# Shaping a minibinder for a deazaflavin-dependent oxidoreductase

The target is a bacterial deazaflavin-dependent oxidoreductase of the nitroreductase family. Its binding site combines a largely hydrophobic helix with a neighboring patch of strands, loops and helical residues.

Target sequence: MSETNETGETEGTSGSGAASSGKAPPKAVLKLFTRVHVFLHRLSGGKLFNTLGGDEVCFVQMTGARSGRRLTVPLMYVPHGDALLLVASQGGAPKNPAWYHNLKAHPEIAITHRGNTRRYRARLAAAEEKPELWPVCDAHYAPYADYRKRTTRDIPIFVCEPL

Starting minibinder, 63 residues: EKENEKELKEFKKELFDLEKLIAEDDNSEEKEKEKREMLQKLIKKYIKLLKKFNIKMWKDYIF

Modelled complex:
């Protein structure tokens, strides 16, 4: 059980979507690139690395569930009114990503999009909310529909409301 | 594949060296230039390495 990796560093069995096809890079490599992406974005003053293959990215600063350490996770930017939606899919992996547990434990977060940082409080979307939220998510990142097909896990959606 | 591992190892070292340089409390004009040059070099190498990877798999890992 490695759900507790608040730093986002856990190598655990991580339900990496990379396991879904041919020659996947090692998880350690994926972690390295994620760390570098966040680092370079920060050093650019938020001007670079705001997309990943044409998809909009935001940078979510959160607190590790166990460690209490601050970490930053790049996630899909999905605006919904004044809120942001964060989808804990990790490519349809069988387990929730480690950051899911961070947000459950420490819901007050900071989110940076294109260099603009705001504070939010994350709450887990109720089951009855999801039918209206999934179309919003899919409109911003069509592969989310495929991710749902890859797993029986009820993929969590966090609704992050500005503080 | 061994060449990729070597390139990644070298990249990790360069990243560490830059992080260390930034952590130093020396904001002289000379050090700031050094930081910018190392950063530009690192960005170019990062982009080059990204072109070698399947970006779809990385997106699946993140999103």

All structures and binding effects here come from a computer model, not from measurement. Each round edits the template, the best binder so far.

## The third helix, tail and first helix

Round 1. What does E1->D + F16->K + M57->K + Y61->N do?

Prediction: Modelled binding is about the same, and the template stays. Binder positions 1 and 16 make no lasting contact, and K57 only grazes target A24 and P25. N61 keeps target L30 but gives up K31 and a backbone hydrogen bond to Q90, suggesting those two contacts are dispensable.

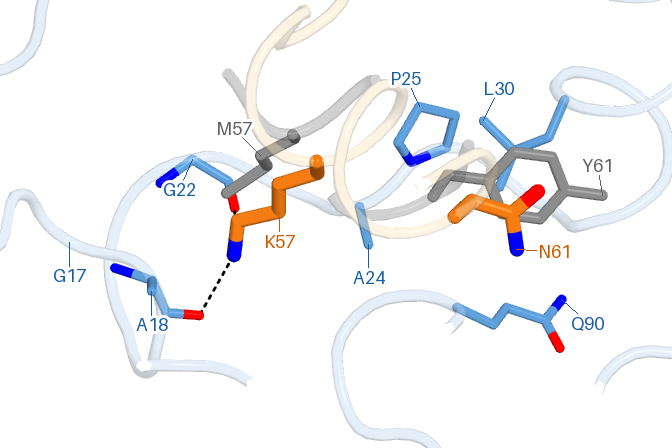
Y61->N and M57->K near target A24, P25, L30 and Q90, with old side chains gray, new ones orange and target residues blue. In every panel, a dashed line is a polar contact in that particular model; the description keeps to bonds found in a majority of the models.

Round 2. How does D60->S + F63->I fare?

Prediction: It underperforms in silico. In the template, D60 pairs with target R150, while the terminal F63 rests against target L75, M76 and Y141. Losing the charge or the ring could matter, but the variant cannot be placed reliably.

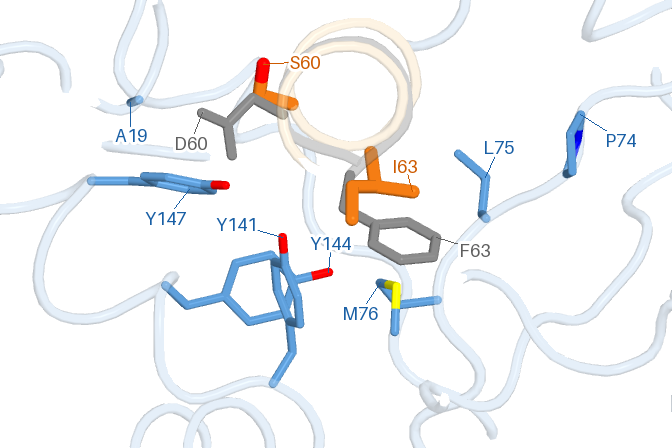
F63->I and D60->S near target L75, M76, Y141 and Y147.

Round 3. What about E19->V + L42->W?

Prediction: The variant is less likely to bind, by the model. Valine cannot keep E19's salt bridge to target R35, and tryptophan adds bulk where L42 brushes target L40. With the new pose uncertain, the cause stays open.

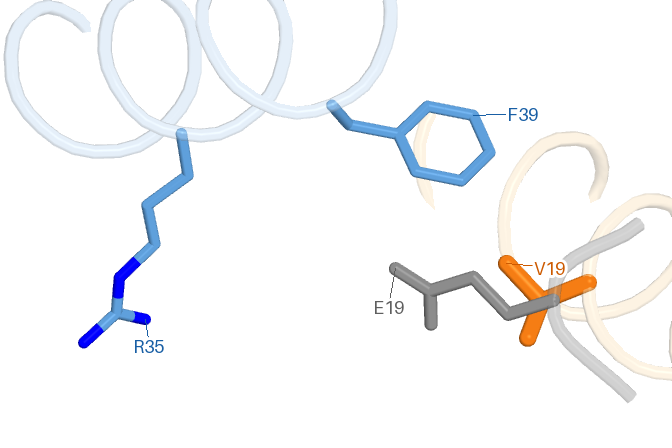
E19->V beside target R35 and F39.

Round 4. What follows from E19->I + I22->M + D60->Y + Y61->L?

Prediction: Predicted binding is weaker. The edits remove the acids that pair with target R35 and R150, and alter side chains touching target L43, L30 and K31. No dependable pose emerges to tell these effects apart.

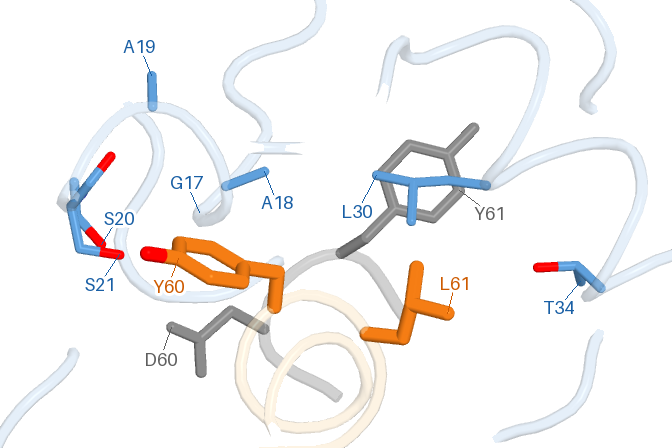
D60->Y and Y61->L near target L30 and T34, with the variant laid onto the template's pose.

## Along the target helix

Round 5. How does I22->V + M57->I compare?

Prediction: It outperforms the template in silico and replaces it. The smaller V22 still touches target L43, while I57 reaches target P25 as well as A24. A branched side chain may sit better on that loop than flexible methionine, though neither edit is tested alone.

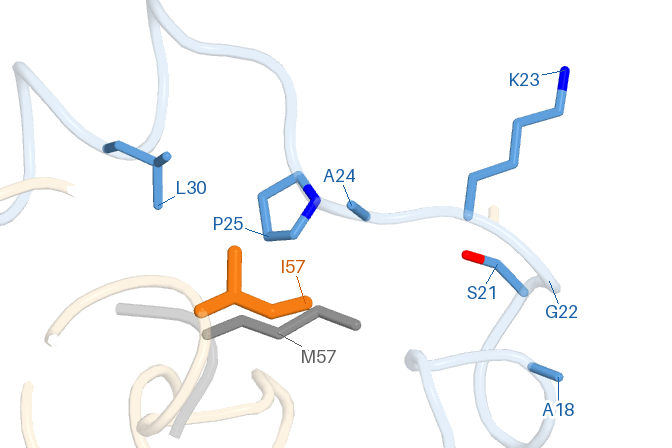
M57->I beside target A24 and P25.

Round 6. What happens with L15->F + F16->D?

Prediction: The pair is predicted to improve binding and is carried forward. F15 adds target L32 and R35 to leucine's contacts with V36 and F39. D16 forms a salt bridge to target R35 from a previously idle position. Broader packing, charge pairing or both may help.

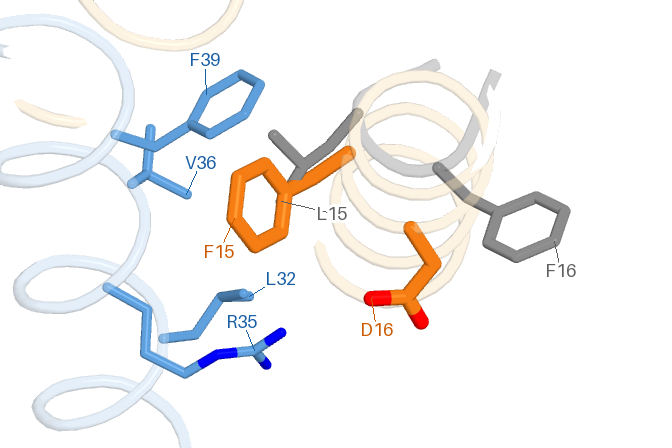
L15->F and F16->D beside target L32, R35, V36 and F39.

## The binder's C-terminal segment and the target's loops

Round 7. What does K59->I + I62->R bring?

Prediction: Predicted binding is much weaker. Isoleucine loses K59's salt bridge to target D55 and its hydrogen bonds to the backbone of target L52 and G53. Binder position 62 moves from target T34 and L52 to L30, and the pose shifts, so the damage may be widespread.

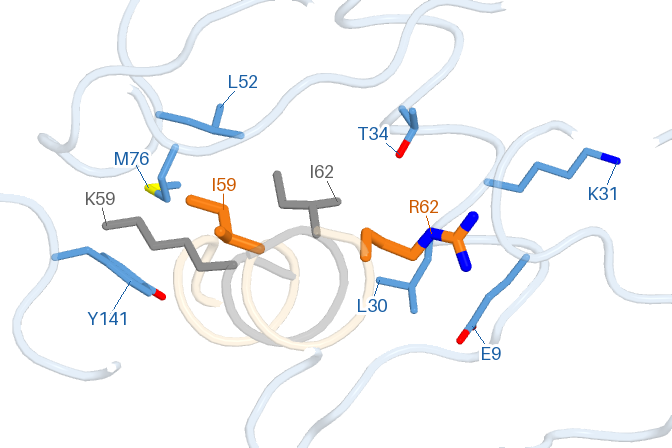
K59->I and I62->R near target L30, T34 and L52.

Round 8. And K59->N + Y61->L?

Prediction: This variant underperforms badly in silico. Short, neutral N59 only skims target L52, G53 and D55, where lysine makes polar bonds. L61 retains just target L30, as N61 does harmlessly in round 1. That casts suspicion on the lost lysine without isolating it.

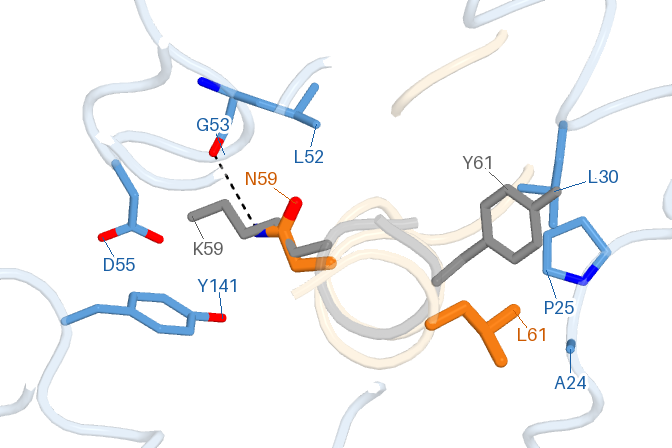
K59->N and Y61->L near target L30, L52, G53 and D55.

Round 9. Where does F15->Q + F63->R lead?

Prediction: By the model, it is far less likely to bind. Q15 keeps only target V36 and F39. R63 loses the ring's packing and the backbone hydrogen bonds to target S89 and Q90, and the binder shifts. A charge probably suits the nonpolar patch around target L75 and M76 poorly.

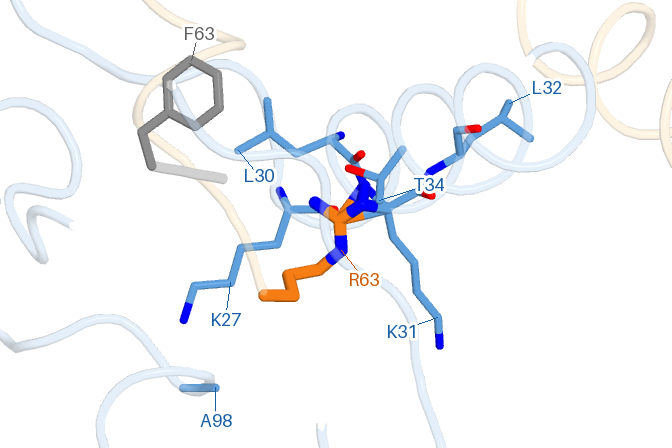
F63->R near target K27, L30, K31 and T34, with the old binder laid onto the new pose.

## The first and third helices

Round 10. What is the effect of L18->I + Y61->F?

Prediction: Computed binding hardly changes, so the template stands. I18 keeps the contact with target F39. F61 preserves tyrosine's contacts and adds target K27, so the hydroxyl seems unnecessary. Elsewhere, binder D16 loses its salt bridge to target R35.

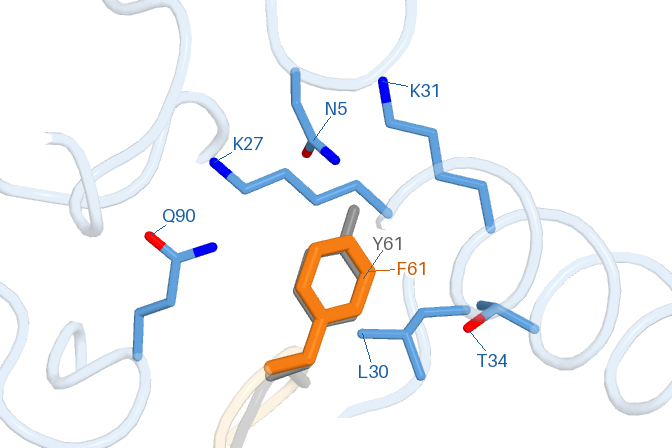
Y61->F beside target K27, L30, K31 and Q90.

Round 11. How does K12->E + D60->L turn out?

Prediction: These edits are predicted to impair binding severely. E12 turns a like-charge encounter with target R35 into a salt bridge. L60 keeps the backbone bond to target G91 but loses aspartate's bonds to target Y147 and R150. Those losses plausibly outweigh the gain, although some packing elsewhere also disappears.

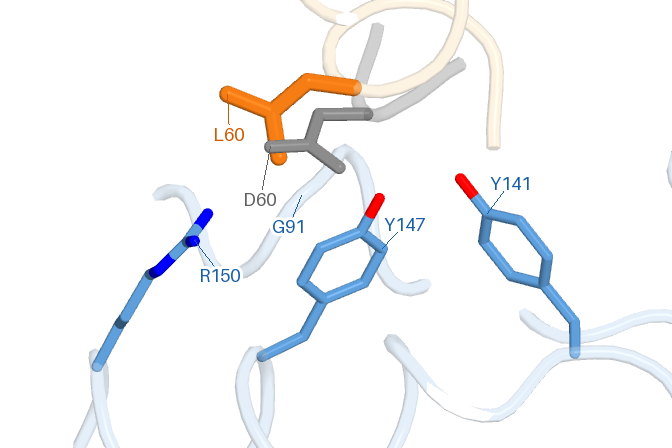
D60->L beside target G91, Y147 and R150.

Round 12. What comes of K12->G + F15->L + E19->Q + Y61->N?

Prediction: It roughly ties in silico and is not kept. Binder positions 12 and 15 largely release target L32, Q19 drops the salt bridge to target R35, and N61 lets go of target K31 and Q90. Removing lysine's repulsion, or new packing by binder L42 and L49, may compensate.

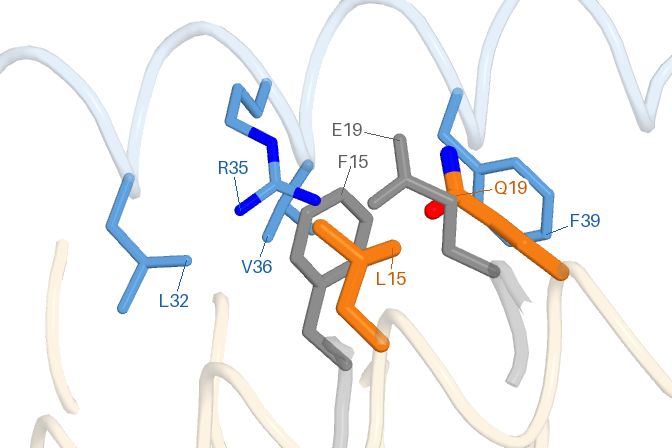
F15->L and E19->Q beside target L32, R35, V36 and F39.

## The tail pocket and the helical face

Round 13. What does F15->L + F63->Y do?

Prediction: Predicted binding is far weaker. L15 gives up target L32, as in round 12. Y63 hydrogen-bonds to target H37 but loses target Y141, S89 and Q90, while binder Y46 parts from H37 in a shifted pose. The added hydroxyl may pull the tail out of register.

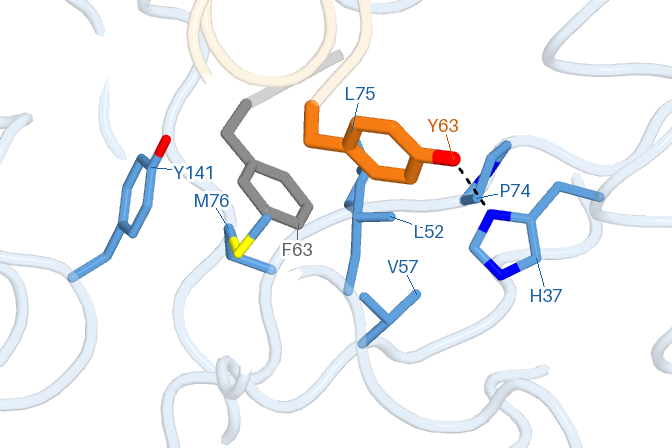
F63->Y among target H37, L52, V57, L75 and M76.

Round 14. How does L8->Y + F15->D + I57->V + Y61->F fare?

Prediction: It is more likely to bind, by the model, and becomes the template. Y8 trades target F33 for A28 and L32, and D15 exchanges some packing for a salt bridge to target R35. V57 keeps target P25, and F61 keeps target L30 and K31. Another acid by the arginine may help, but no single edit can be credited.

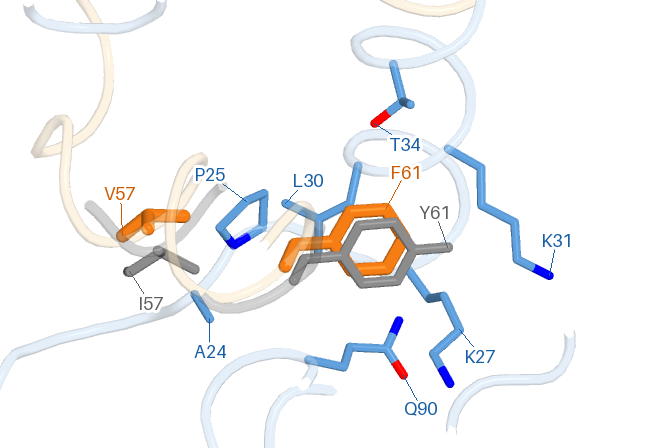
Y61->F and I57->V near target P25, L30 and K31.

Round 15. What about V22->I + V57->M?

Prediction: The pair underperforms by a wide margin in silico. It restores the starting residues where the template's valines touch target L43 and P25. The pose is too uncertain to explain why, but the direction agrees with round 5.

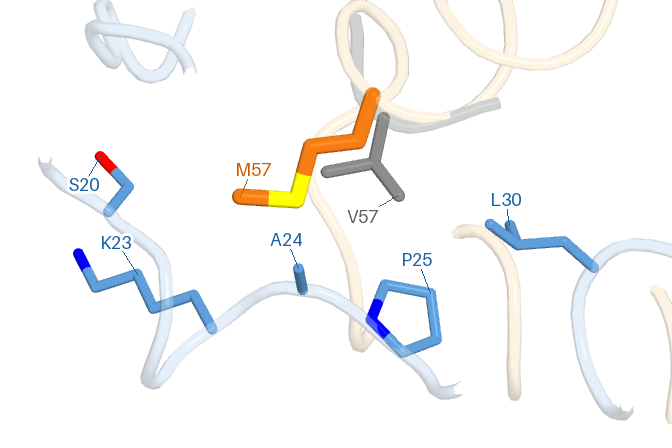
V57->M near target A24, P25 and L30.

Round 16. What happens with F11->V + K12->T + L42->V + F63->Y?

Prediction: Binding is much less likely, by the model. Binder positions 11, 12 and 42 shrink where they cover target L32, V36, F39 and L40, and the tail gains a hydroxyl as in round 13. Either change could hurt, and there is no trustworthy pose to decide.

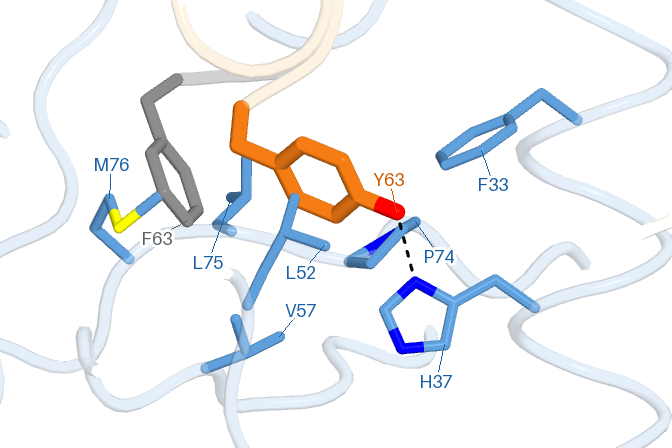
F63->Y near target H37, L52, V57, L75 and M76.

Round 17. How does E19->I + K59->M compare?

Prediction: It is predicted to impair binding greatly. I19 still touches target F39 and M59 still touches target L52 and Y141, but the salt bridges to target R35 and D55 vanish, along with the hydrogen bond to target G53. Packing alone apparently cannot replace those polar links.

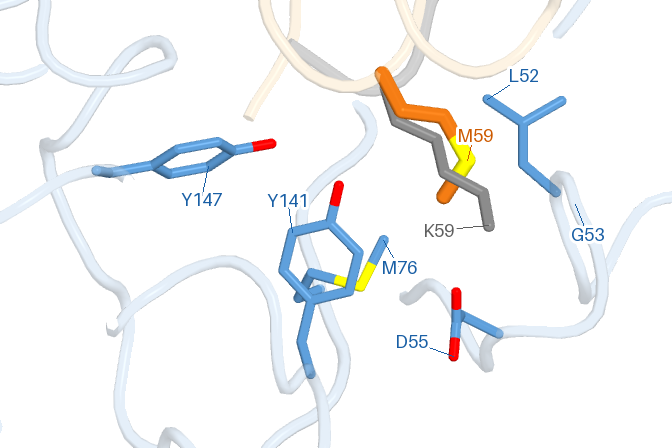
K59->M beside target L52, G53, D55 and Y141.

## The whole interface

The best design comes from round 14 and builds on rounds 5 and 6. It differs from the start by L8->Y + L15->D + F16->D + I22->V + M57->V + Y61->F, and its predicted binding is far stronger, with a confidently modelled interface.

Final sequence: EKENEKEYKEFKKEDDDLEKLVAEDDNSEEKEKEKREMLQKLIKKYIKLLKKFNIKVWKDFIF

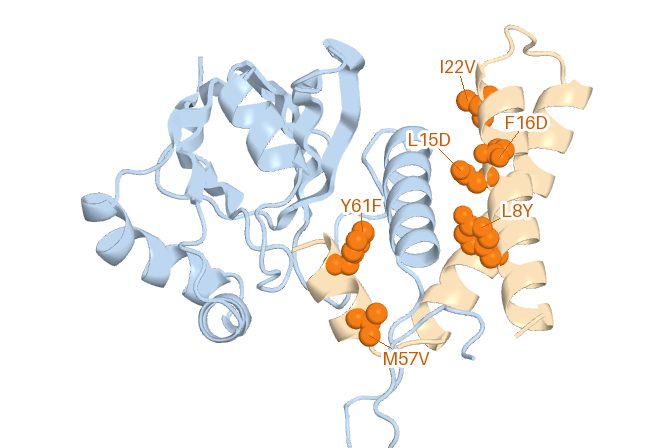
The final complex, with the target pale blue, the binder pale orange and side chains that differ from the start as orange spheres.

At the binder's C-terminal end, the predictions favor lysine at 59 for target D55 and G53, aspartate at 60 for target Y147 and R150, and phenylalanine at 63 for the pocket around target L75 and M76. Every variant altering one of these does worse, though always alongside other edits.

Along the target helix, they favor hydrophobic cover from binder Y8, F11, L42, Y46 and W58, with acids at 15, 16 and 19 around target R35. Valine at binder position 22 does well together with a branched, nonpolar residue at 57, while positions 15 and 61 accept varied chemistry. The changes to avoid are neutralizing 59 or 60, putting tyrosine, arginine or isoleucine at 63, and pairing isoleucine at 22 with methionine at 57.